The target is a CBM20 domain-containing protein: MKKTTKTTKSKALTPANKTKKAAAAPASKPRKTTPAVKKTTPAPVVTKITAQIDVGFGNTLYLRGEAPGLNWEHGVPMDCVADDQWTFTLPESVGPVIFKFLLNDEVWCAGDDFTLAPGSSGTFKPEF

The starting antibody Fv, numbered sequentially along each chain: VH: QVQLVQSGAEVKKPGASVKVSCKASGYTFSTLHVNWVRQAPGQGLEWMGWILAVIGKTNYAQKVQGRVTMTADTSTSTAYMDLRSLRSDDTAVYYCARQEETRSSRWLDVWGQGTTVTVSS VL: DIVMTQTPLSLSVTPGQPASISCKSSQSLLDNNGDNQLYWYLQKPGQPPQLLIYKASNRASGVPDRFSGSGSGTDFTLKISRVEAEDVGIYYCMQDVNNRATFGQGTKVEIK

A model of the two together, with the target as the first chain:
């Protein structure tokens, strides 16, 4: 297994990758006789794993790991949203998310397992 | 049975180029790195680089960076190592080796028979 | 790159006697999963290298149990409990913790 450090502090560094909450309005509550102003329903809080890598035409990036919807025995395909951008969304994690990327569920990315702190999202640059 | 078979011996003059081939069989060629390792007479093993054919990615040792090109032809399951601007200290046996890998480990598990390249005036 | 240093560079061993080879790396080979990315190869005369030990201490398939590996971090040892004639060759340690393999200088083992 070749090890090329492709990561720099991407592991649970900050929740900076959390999408903006309430893509709609903040939850504010009027008091007294004014009924609670309807606030836009806050977007569900999700854990989003983003990979920035161009793996070439015809290839698909997969995840294996320890998280809701992941396991170490079979990869789950990520969604390709741009030539060099892949996403996978899971319910907000109550525990740490541990995972690795694979090409076509066949080729392991280099380096150690990736992690996300509970409740966080992240962007990663795997290498093969 | 997994096998790597290399092209035959080469004799070259300084300044020329050499292209060594490595034909793989018995596994899915494109999904495992093919490494190139050389051994000068009486010397130890020196890693030169690898290619991962499925995405066409290469990684070269700094000592040969700029003089080496590694390529692969998935239709023939063949990897190539092209070393240019040859010098007498490039005289060596050149090996290709398959990189086996798991989630947590990788190693060179199957080696070709070696190709002797002699660079002399 | 990570420098791998083997000692001794040559051993002459009476058949049936033990042999021990040391390998020291310039950086720790221990990954975050607790595995040492250290490998031992034997190159018999006229042959390409072949794997003996992976991840410091695990014998590859078909390798006799007289071969054993130990160590962690930066210091590793290959032992042959009883050297046989077929064990003649050059032994190399190799690391691949950083996706750029490097080898020790090799240890030539001969029967005297």
């Amino acid at each position: 297994m070749k090890k090329t450090t492709k990561t720099t502090k991407s592991k649970a560094l900050t929740p900076a990758n959390k999408t903006k909450k309430a893509a709609a309005a903040p939850a504010s509550k009027p008091r007294k006789t004014t009924p609670a102003v309807k606030k836009t329903t806050p977007a569900p809080v999700v854990t989003k794993i983003t990979a920035q890598i161009d793996v070439g035409f015809g290839n698909t990036l997969y995840l294996r790991g320890e998280a809701p919807g992941l396991n170490w025995e079979h990869g789950v395909p990520m969604d390709c949203v741009a030539d060099d951008q892949w996403t996978f969304t899971l319910p907000e994690s109550v525990g740490p998310v541990i995972f690795k990327f694979l090409l076509n569920d066949e080729v392991w990315c280099a380096g150690d397992d990736f992690t996300l702190a509970p409740g966080s999202s992240g962007t990663f640059k795997p290498e093969f | 049975q997994v096998q790597l078979v290399q092209s035959g011996a080469e004799v070259k003059k300084p300044g020329a180029s050499v292209k060594v081939s490595c034909k793989a069989s018995g596994y899915t060629f494109s999904t495992l790195h093919v490494n190139w390792v050389r051994q000068a007479p009486g010397q130890g093993l020196e890693w030169m680089g690898w290619i991962l054919a499925v995405i066409g990615k290469t990684n070269y040792a700094q000592k040969v960076q700029g003089r080496v090109t590694m390529t692969a032809d998935t239709s023939t399951s063949t990897a190539y190592m092209d070393l240019r601007s040859l010098r007498s200290d490039d005289t060596a046996v050149y090996y290709c080796a398959r990189q086996e890998e798991t989630r947590s480990s990788r190693w060179l598990d199957v080696w070709g028979q070696g190709t002797t390249v002699t660079v002399s005036s | 790159d990570i420098v791998m240093t083997q000692t001794p560079l040559s051993l002459s061993v009476t058949p049936g006697q033990p042999a021990s080879i040391s390998c020291k790396s310039s950086q720790s080979l221990l990954d975050n999963n607790g595995d040492n990315q250290l490998y031992w190869y034997l190159q018999k005369p006229g042959q390409p290298p072949q794997l003996l030990i992976y991840k410091a201490s695990n014998r590859a398939s078909g390798v006799p149990d007289r071969f054993s590996g130990s160590g962690s971090g930066t210091d590793f040892t290959l032992k042959i409990s009883r050297v046989e004639a077929e064990d003649v060759g050059i032994y190399y340690c190799m690391q691949d913790v950083n996706n750029r393999a490097t080898f020790g200088q090799g240890t030539k083992v001969e029967i005297k």

Binding has not been measured, and every structure and outcome here is a computed prediction.

With heavy V54→L in place, the binder is predicted to outperform the starting design. This CDR-H2 position trades a backbone hydrogen bond to target N59 for nonpolar contact with target L103, which leucine's longer reach suits. The pose also moves, and light N33 gains a hydrogen bond to target D113, so the benefit may not be local. This variant becomes the reference, the best design so far.

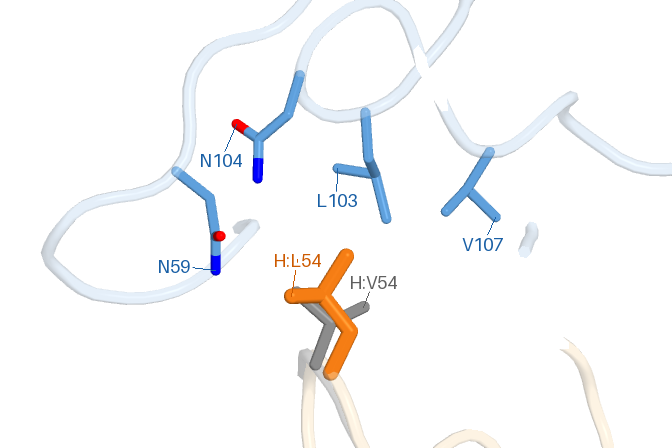
Heavy V54→L, old side chain gray and new orange, with target N59, L103, N104 and V107 in blue. Each close-up shows one of several predicted models, with close polar atoms joined by dashes; only those that persist from model to model count as bonds in the text.

Upon heavy T102→D, the complex is expected to form more readily. Either residue at this CDR-H3 position only grazes target W108. The binder resettles, losing hydrogen bonds from heavy K57 to the target F128 backbone and from light N32 to target D112. The contacts do not explain the gain, but the edit joins the reference.

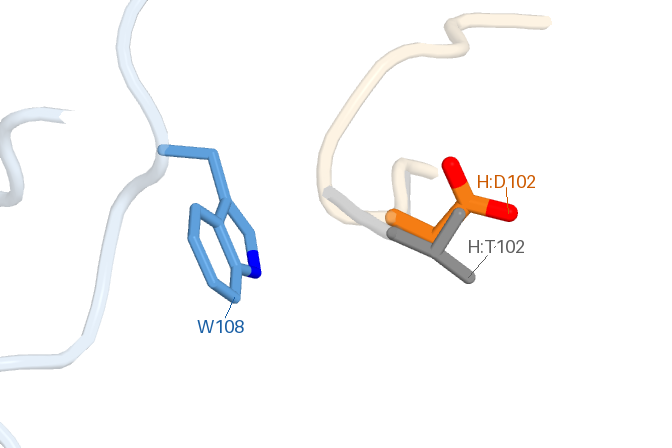
Heavy T102→D beside target W108.

Under the heavy D102→S variant, the modelled interaction is disfavoured. Serine brushes target W108 as lightly as aspartate does, but heavy E101 loses its packing and hydrogen bond with W108, and heavy R103 stops resting against target K100. Aspartate may therefore help by positioning its loop neighbours, and it stays.

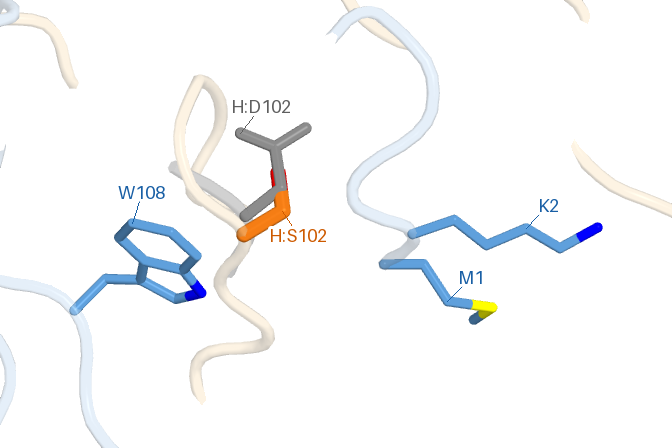
Heavy D102→S with target M1, K2 and W108, the old binder overlaid on the new pose.

Heavy Q99→A + light D31→S is predicted to benefit binding. Heavy position 99, in CDR-H3, has no lasting target contact before or after. In CDR-L1, serine removes a negative charge close to target D112, while light N32 gains contact with target D113 and heavy K57 with target F128. Relief of repulsion is a plausible cause, though this step does not separate the edits. Both enter the reference.

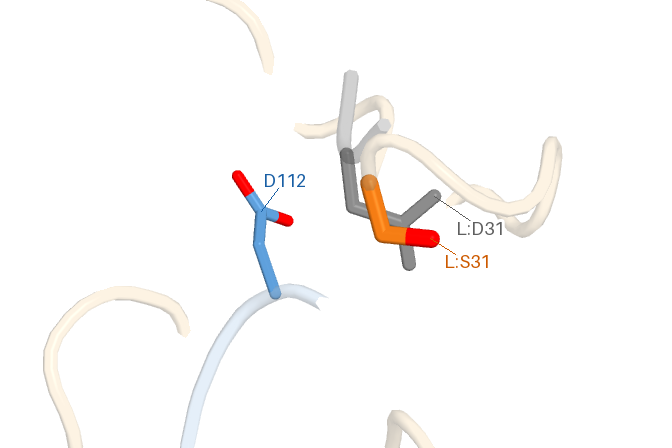
Light D31→S beside target D112.

With light N32→D, the binder is predicted to underperform the reference. The CDR-L1 asparagine lies against target D112 and D113 and hydrogen-bonds to the D113 backbone. Aspartate, whose side chain cannot donate a hydrogen bond, loses the D113 contacts and brings like charge near D112. As the pose changes, heavy W50 and light N99 also lose their hold on target F128. Asparagine stays.

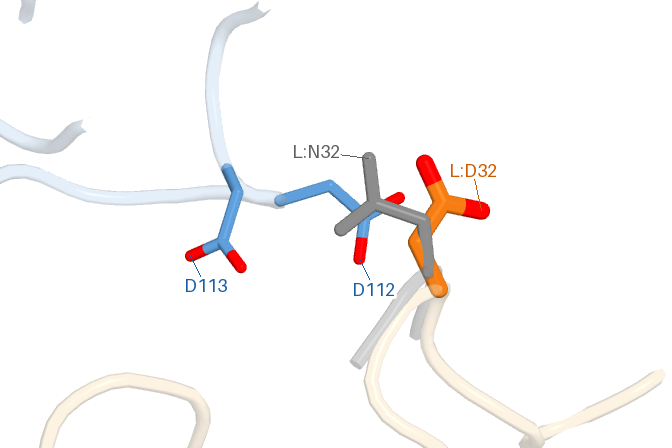
Light N32→D with target D112 and D113.

Upon light N32→F, the complex is expected to form less readily. Phenylalanine preserves the backbone hydrogen bond and packing with target D112 but gives up target D113, and in the altered pose light N99 loses its hydrogen bond to the target F128 backbone. A bulky nonpolar ring seems ill suited to this acidic loop, and the edit is dropped.

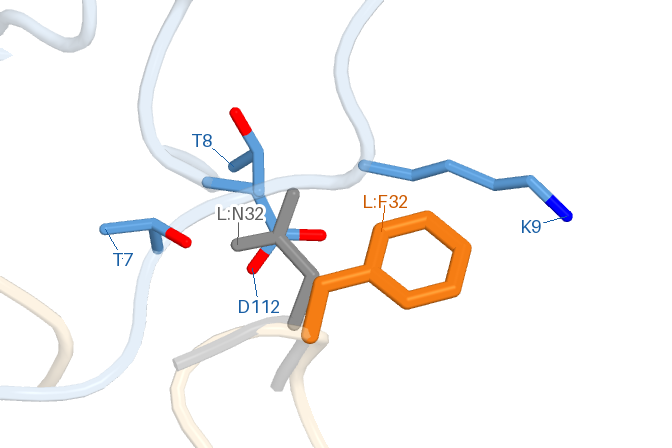
Light N32→F with target T7, T8, K9 and D112, the old binder overlaid on the new pose.

Under heavy H33→N + light N32→H, the computed interaction is strongly disfavoured. Heavy position 33, in CDR-H1, loses its faint contact with target V107 and F128. The light-chain histidine still lies against target D112 and D113 but lacks the hydrogen bond to the D113 backbone. Heavy W50 and light N99 lose their target contacts, which apparently outweighs new bonds from heavy K57 to target E127 and F128. Neither edit can be blamed alone, and neither is kept.

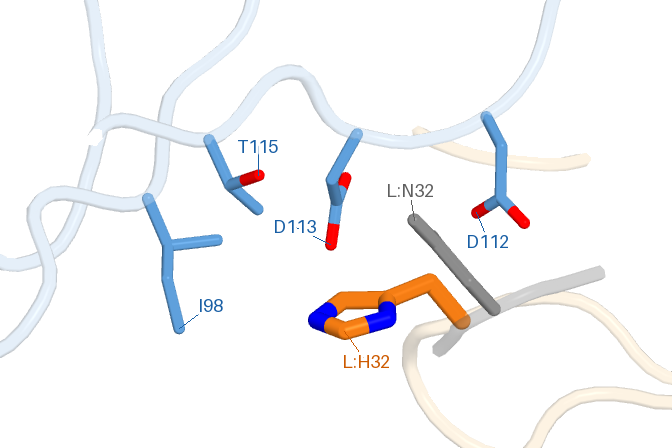
Light N32→H with target I98, D112, D113 and T115.

Heavy R106→L + light N32→K is predicted to be highly detrimental to binding. Leucine cannot replace the CDR-H3 arginine's hydrogen bond to the target W108 backbone. Lysine complements the acidic loop in charge and retains the hydrogen bonds there, yet no longer packs against target D113. The binder moves, and heavy K57 and light N99 lose contacts with target F128. The reference stands.

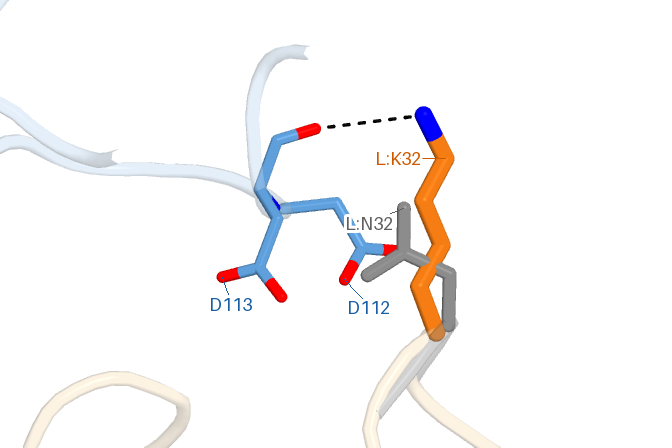
Light N32→K with target D112 and D113, the old binder overlaid on the new pose.

With heavy T31→V in place, the binder is predicted to match the reference. Threonine and valine have similar branched shapes, and both sit against target E106 and V107 from CDR-H1. The hydroxyl appears dispensable, but removing it gains nothing, so threonine remains.

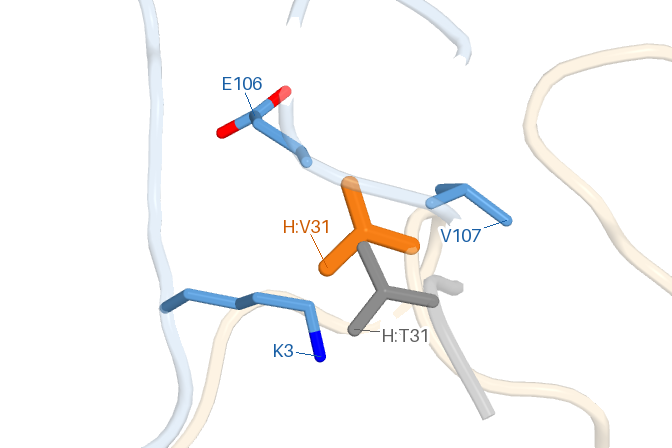
Heavy T31→V with target K3, E106 and V107.

Upon heavy E101→S, the complex is expected to form about as readily. The CDR-H3 glutamate lies along target V107 and W108 and hydrogen-bonds to the W108 backbone, whereas serine scarcely reaches W108. Heavy K57 also slips off target F128. These contacts seem to matter less than their appearance suggests. The edit is not carried forward.

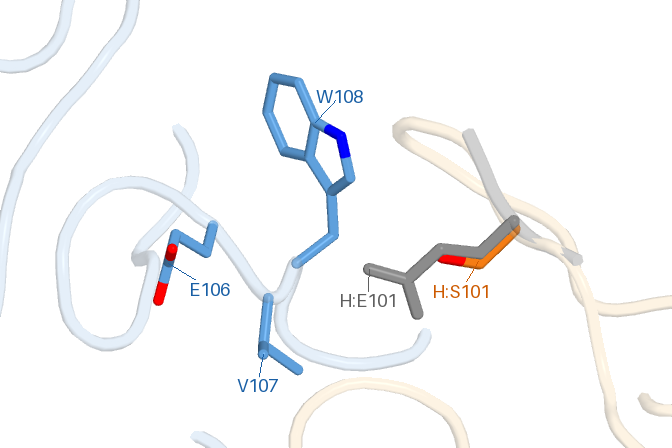
Heavy E101→S with target E106, V107 and W108.

Under heavy T31→W + light N32→D, the modelled interaction is strongly disfavoured. Tryptophan keeps contact with target E106 and V107 and adds target M1. Aspartate finds a salbridge partner in target K18, but again sits near the like charge of target D112 and loses target D113. The pose changes, and heavy W50 leaves target F128. The drop exceeds that for light N32→D alone, suggesting that tryptophan's bulk adds a cost. Both edits are dropped.

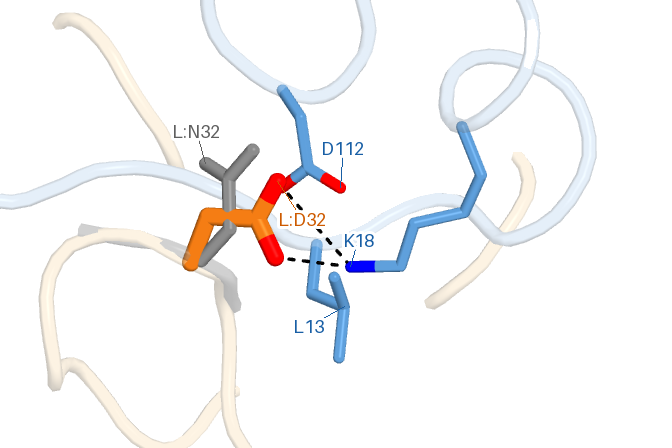
Light N32→D with target L13, K18 and D112, the old binder overlaid on the new pose.

Heavy R106→F + light N33→R is predicted to be highly detrimental to binding. Phenylalanine forfeits the hydrogen bond to the target W108 backbone, while the new CDR-L1 arginine only skims target D113, forming no salt bridge. In the shifted pose, light N32 loses packing with D113, and heavy W50 and light N99 lose contacts with target F128. Each edit's share is unknown, and the reference is unchanged.

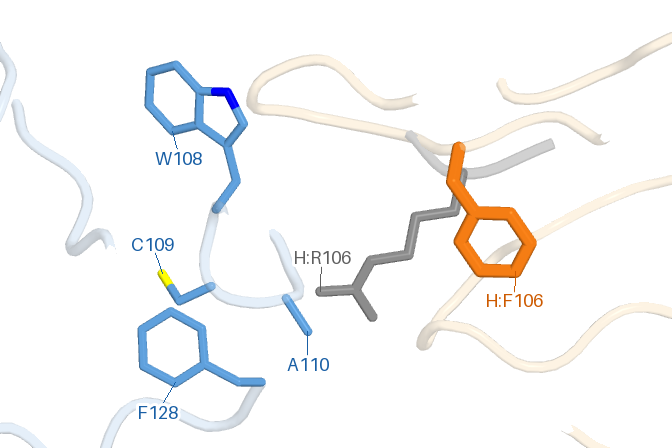
Heavy R106→F with target W108, C109, A110 and F128.

With heavy E101→M, the binder is predicted to match the reference. Methionine covers target V107 and W108 without glutamate's hydrogen bond, while heavy L52 loses contact with V107 and heavy K57 with target F128. As with serine, the result suggests that this position needs neither the charge nor that bond. Glutamate is retained.

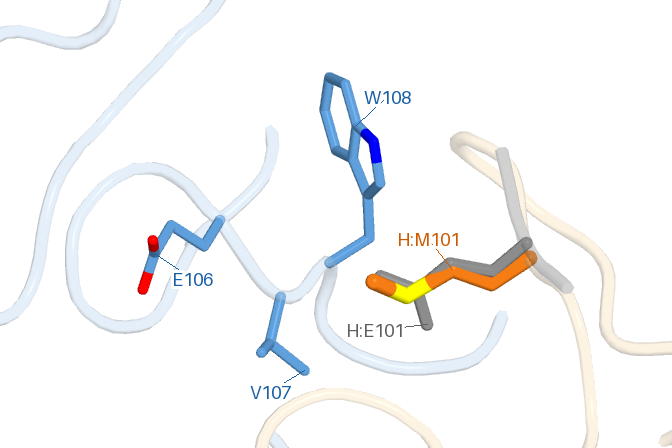
Heavy E101→M with target E106, V107 and W108.

Upon heavy L54→V, a return to the starting residue, the complex is expected to form about as readily. Leucine's packing against target L103 gives way to glancing contact with target N59, L103, N104 and V107, and heavy K57 leaves target F128. Leucine's advantage in the first step thus seems to depend on the surrounding sequence or pose. It stays in the reference.

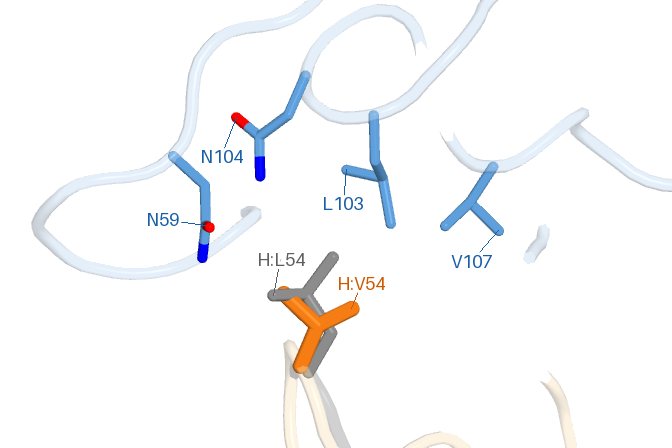
Heavy L54→V with target N59, L103, N104 and V107.

Under heavy L54→W + light N33→D, the computed interaction is strongly disfavoured. Tryptophan spreads over target L103, N104, E106 and V107, but the binder shifts, taking heavy T31 off E106 and V107 and heavy K57 off target F128. Aspartate puts like charge beside target D113, although light S31 gains a hydrogen bond to target D112. Crowding and repulsion may both contribute, and neither edit is kept.

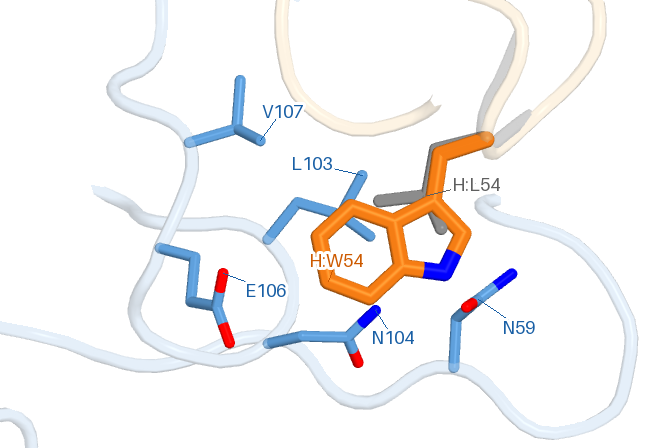
Heavy L54→W with target N59, L103, N104, E106 and V107, the old binder overlaid on the new pose.

The best design of the series carries heavy V54→L + heavy Q99→A + heavy T102→D + light D31→S. It ranks far above the start in predicted binding, and its interface is modelled with confidence.

Its sequence: VH: QVQLVQSGAEVKKPGASVKVSCKASGYTFSTLHVNWVRQAPGQGLEWMGWILALIGKTNYAQKVQGRVTMTADTSTSTAYMDLRSLRSDDTAVYYCARAEEDRSSRWLDVWGQGTTVTVSS VL: DIVMTQTPLSLSVTPGQPASISCKSSQSLLSNNGDNQLYWYLQKPGQPPQLLIYKASNRASGVPDRFSGSGSGTDFTLKISRVEAEDVGIYYCMQDVNNRATFGQGTKVEIK

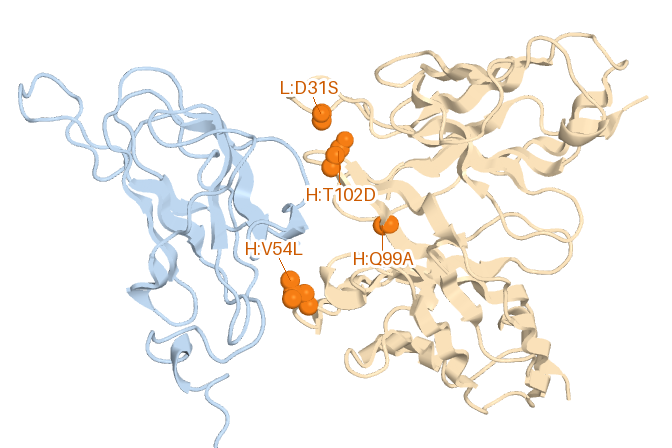
The whole final complex, target pale blue and binder pale orange, with side chains that differ from the start as orange spheres.

The predictions favour a binder that covers the target's nonpolar side chains and meets its acidic loop with neutral polar ones. Heavy L54 and I55 cover target L103, heavy T31 and L52 meet target V107, and heavy W50, L52 and K57 gather at target F128, whose backbone bonds to light N99. Moderate size suits heavy 31 (threonine or valine) and heavy 54 (leucine or valine). In CDR-H3, heavy R103, never varied, lies against target W72 and W108 and forms a salt bridge with target D113. Heavy 102 prefers aspartate to threonine or serine despite little direct contact, while heavy 101 tolerates serine or methionine.

Near target D112 and D113, the predictions favour asparagine at light 32, where every variant with a replacement fares worse, and no acidic residue across light 31 to 33. They also argue against tryptophan at heavy 31 or 54, and against a nonpolar replacement for heavy R106, which bonds to the target W108 backbone. Apart from light 32, these cautions rest on paired edits and are less certain.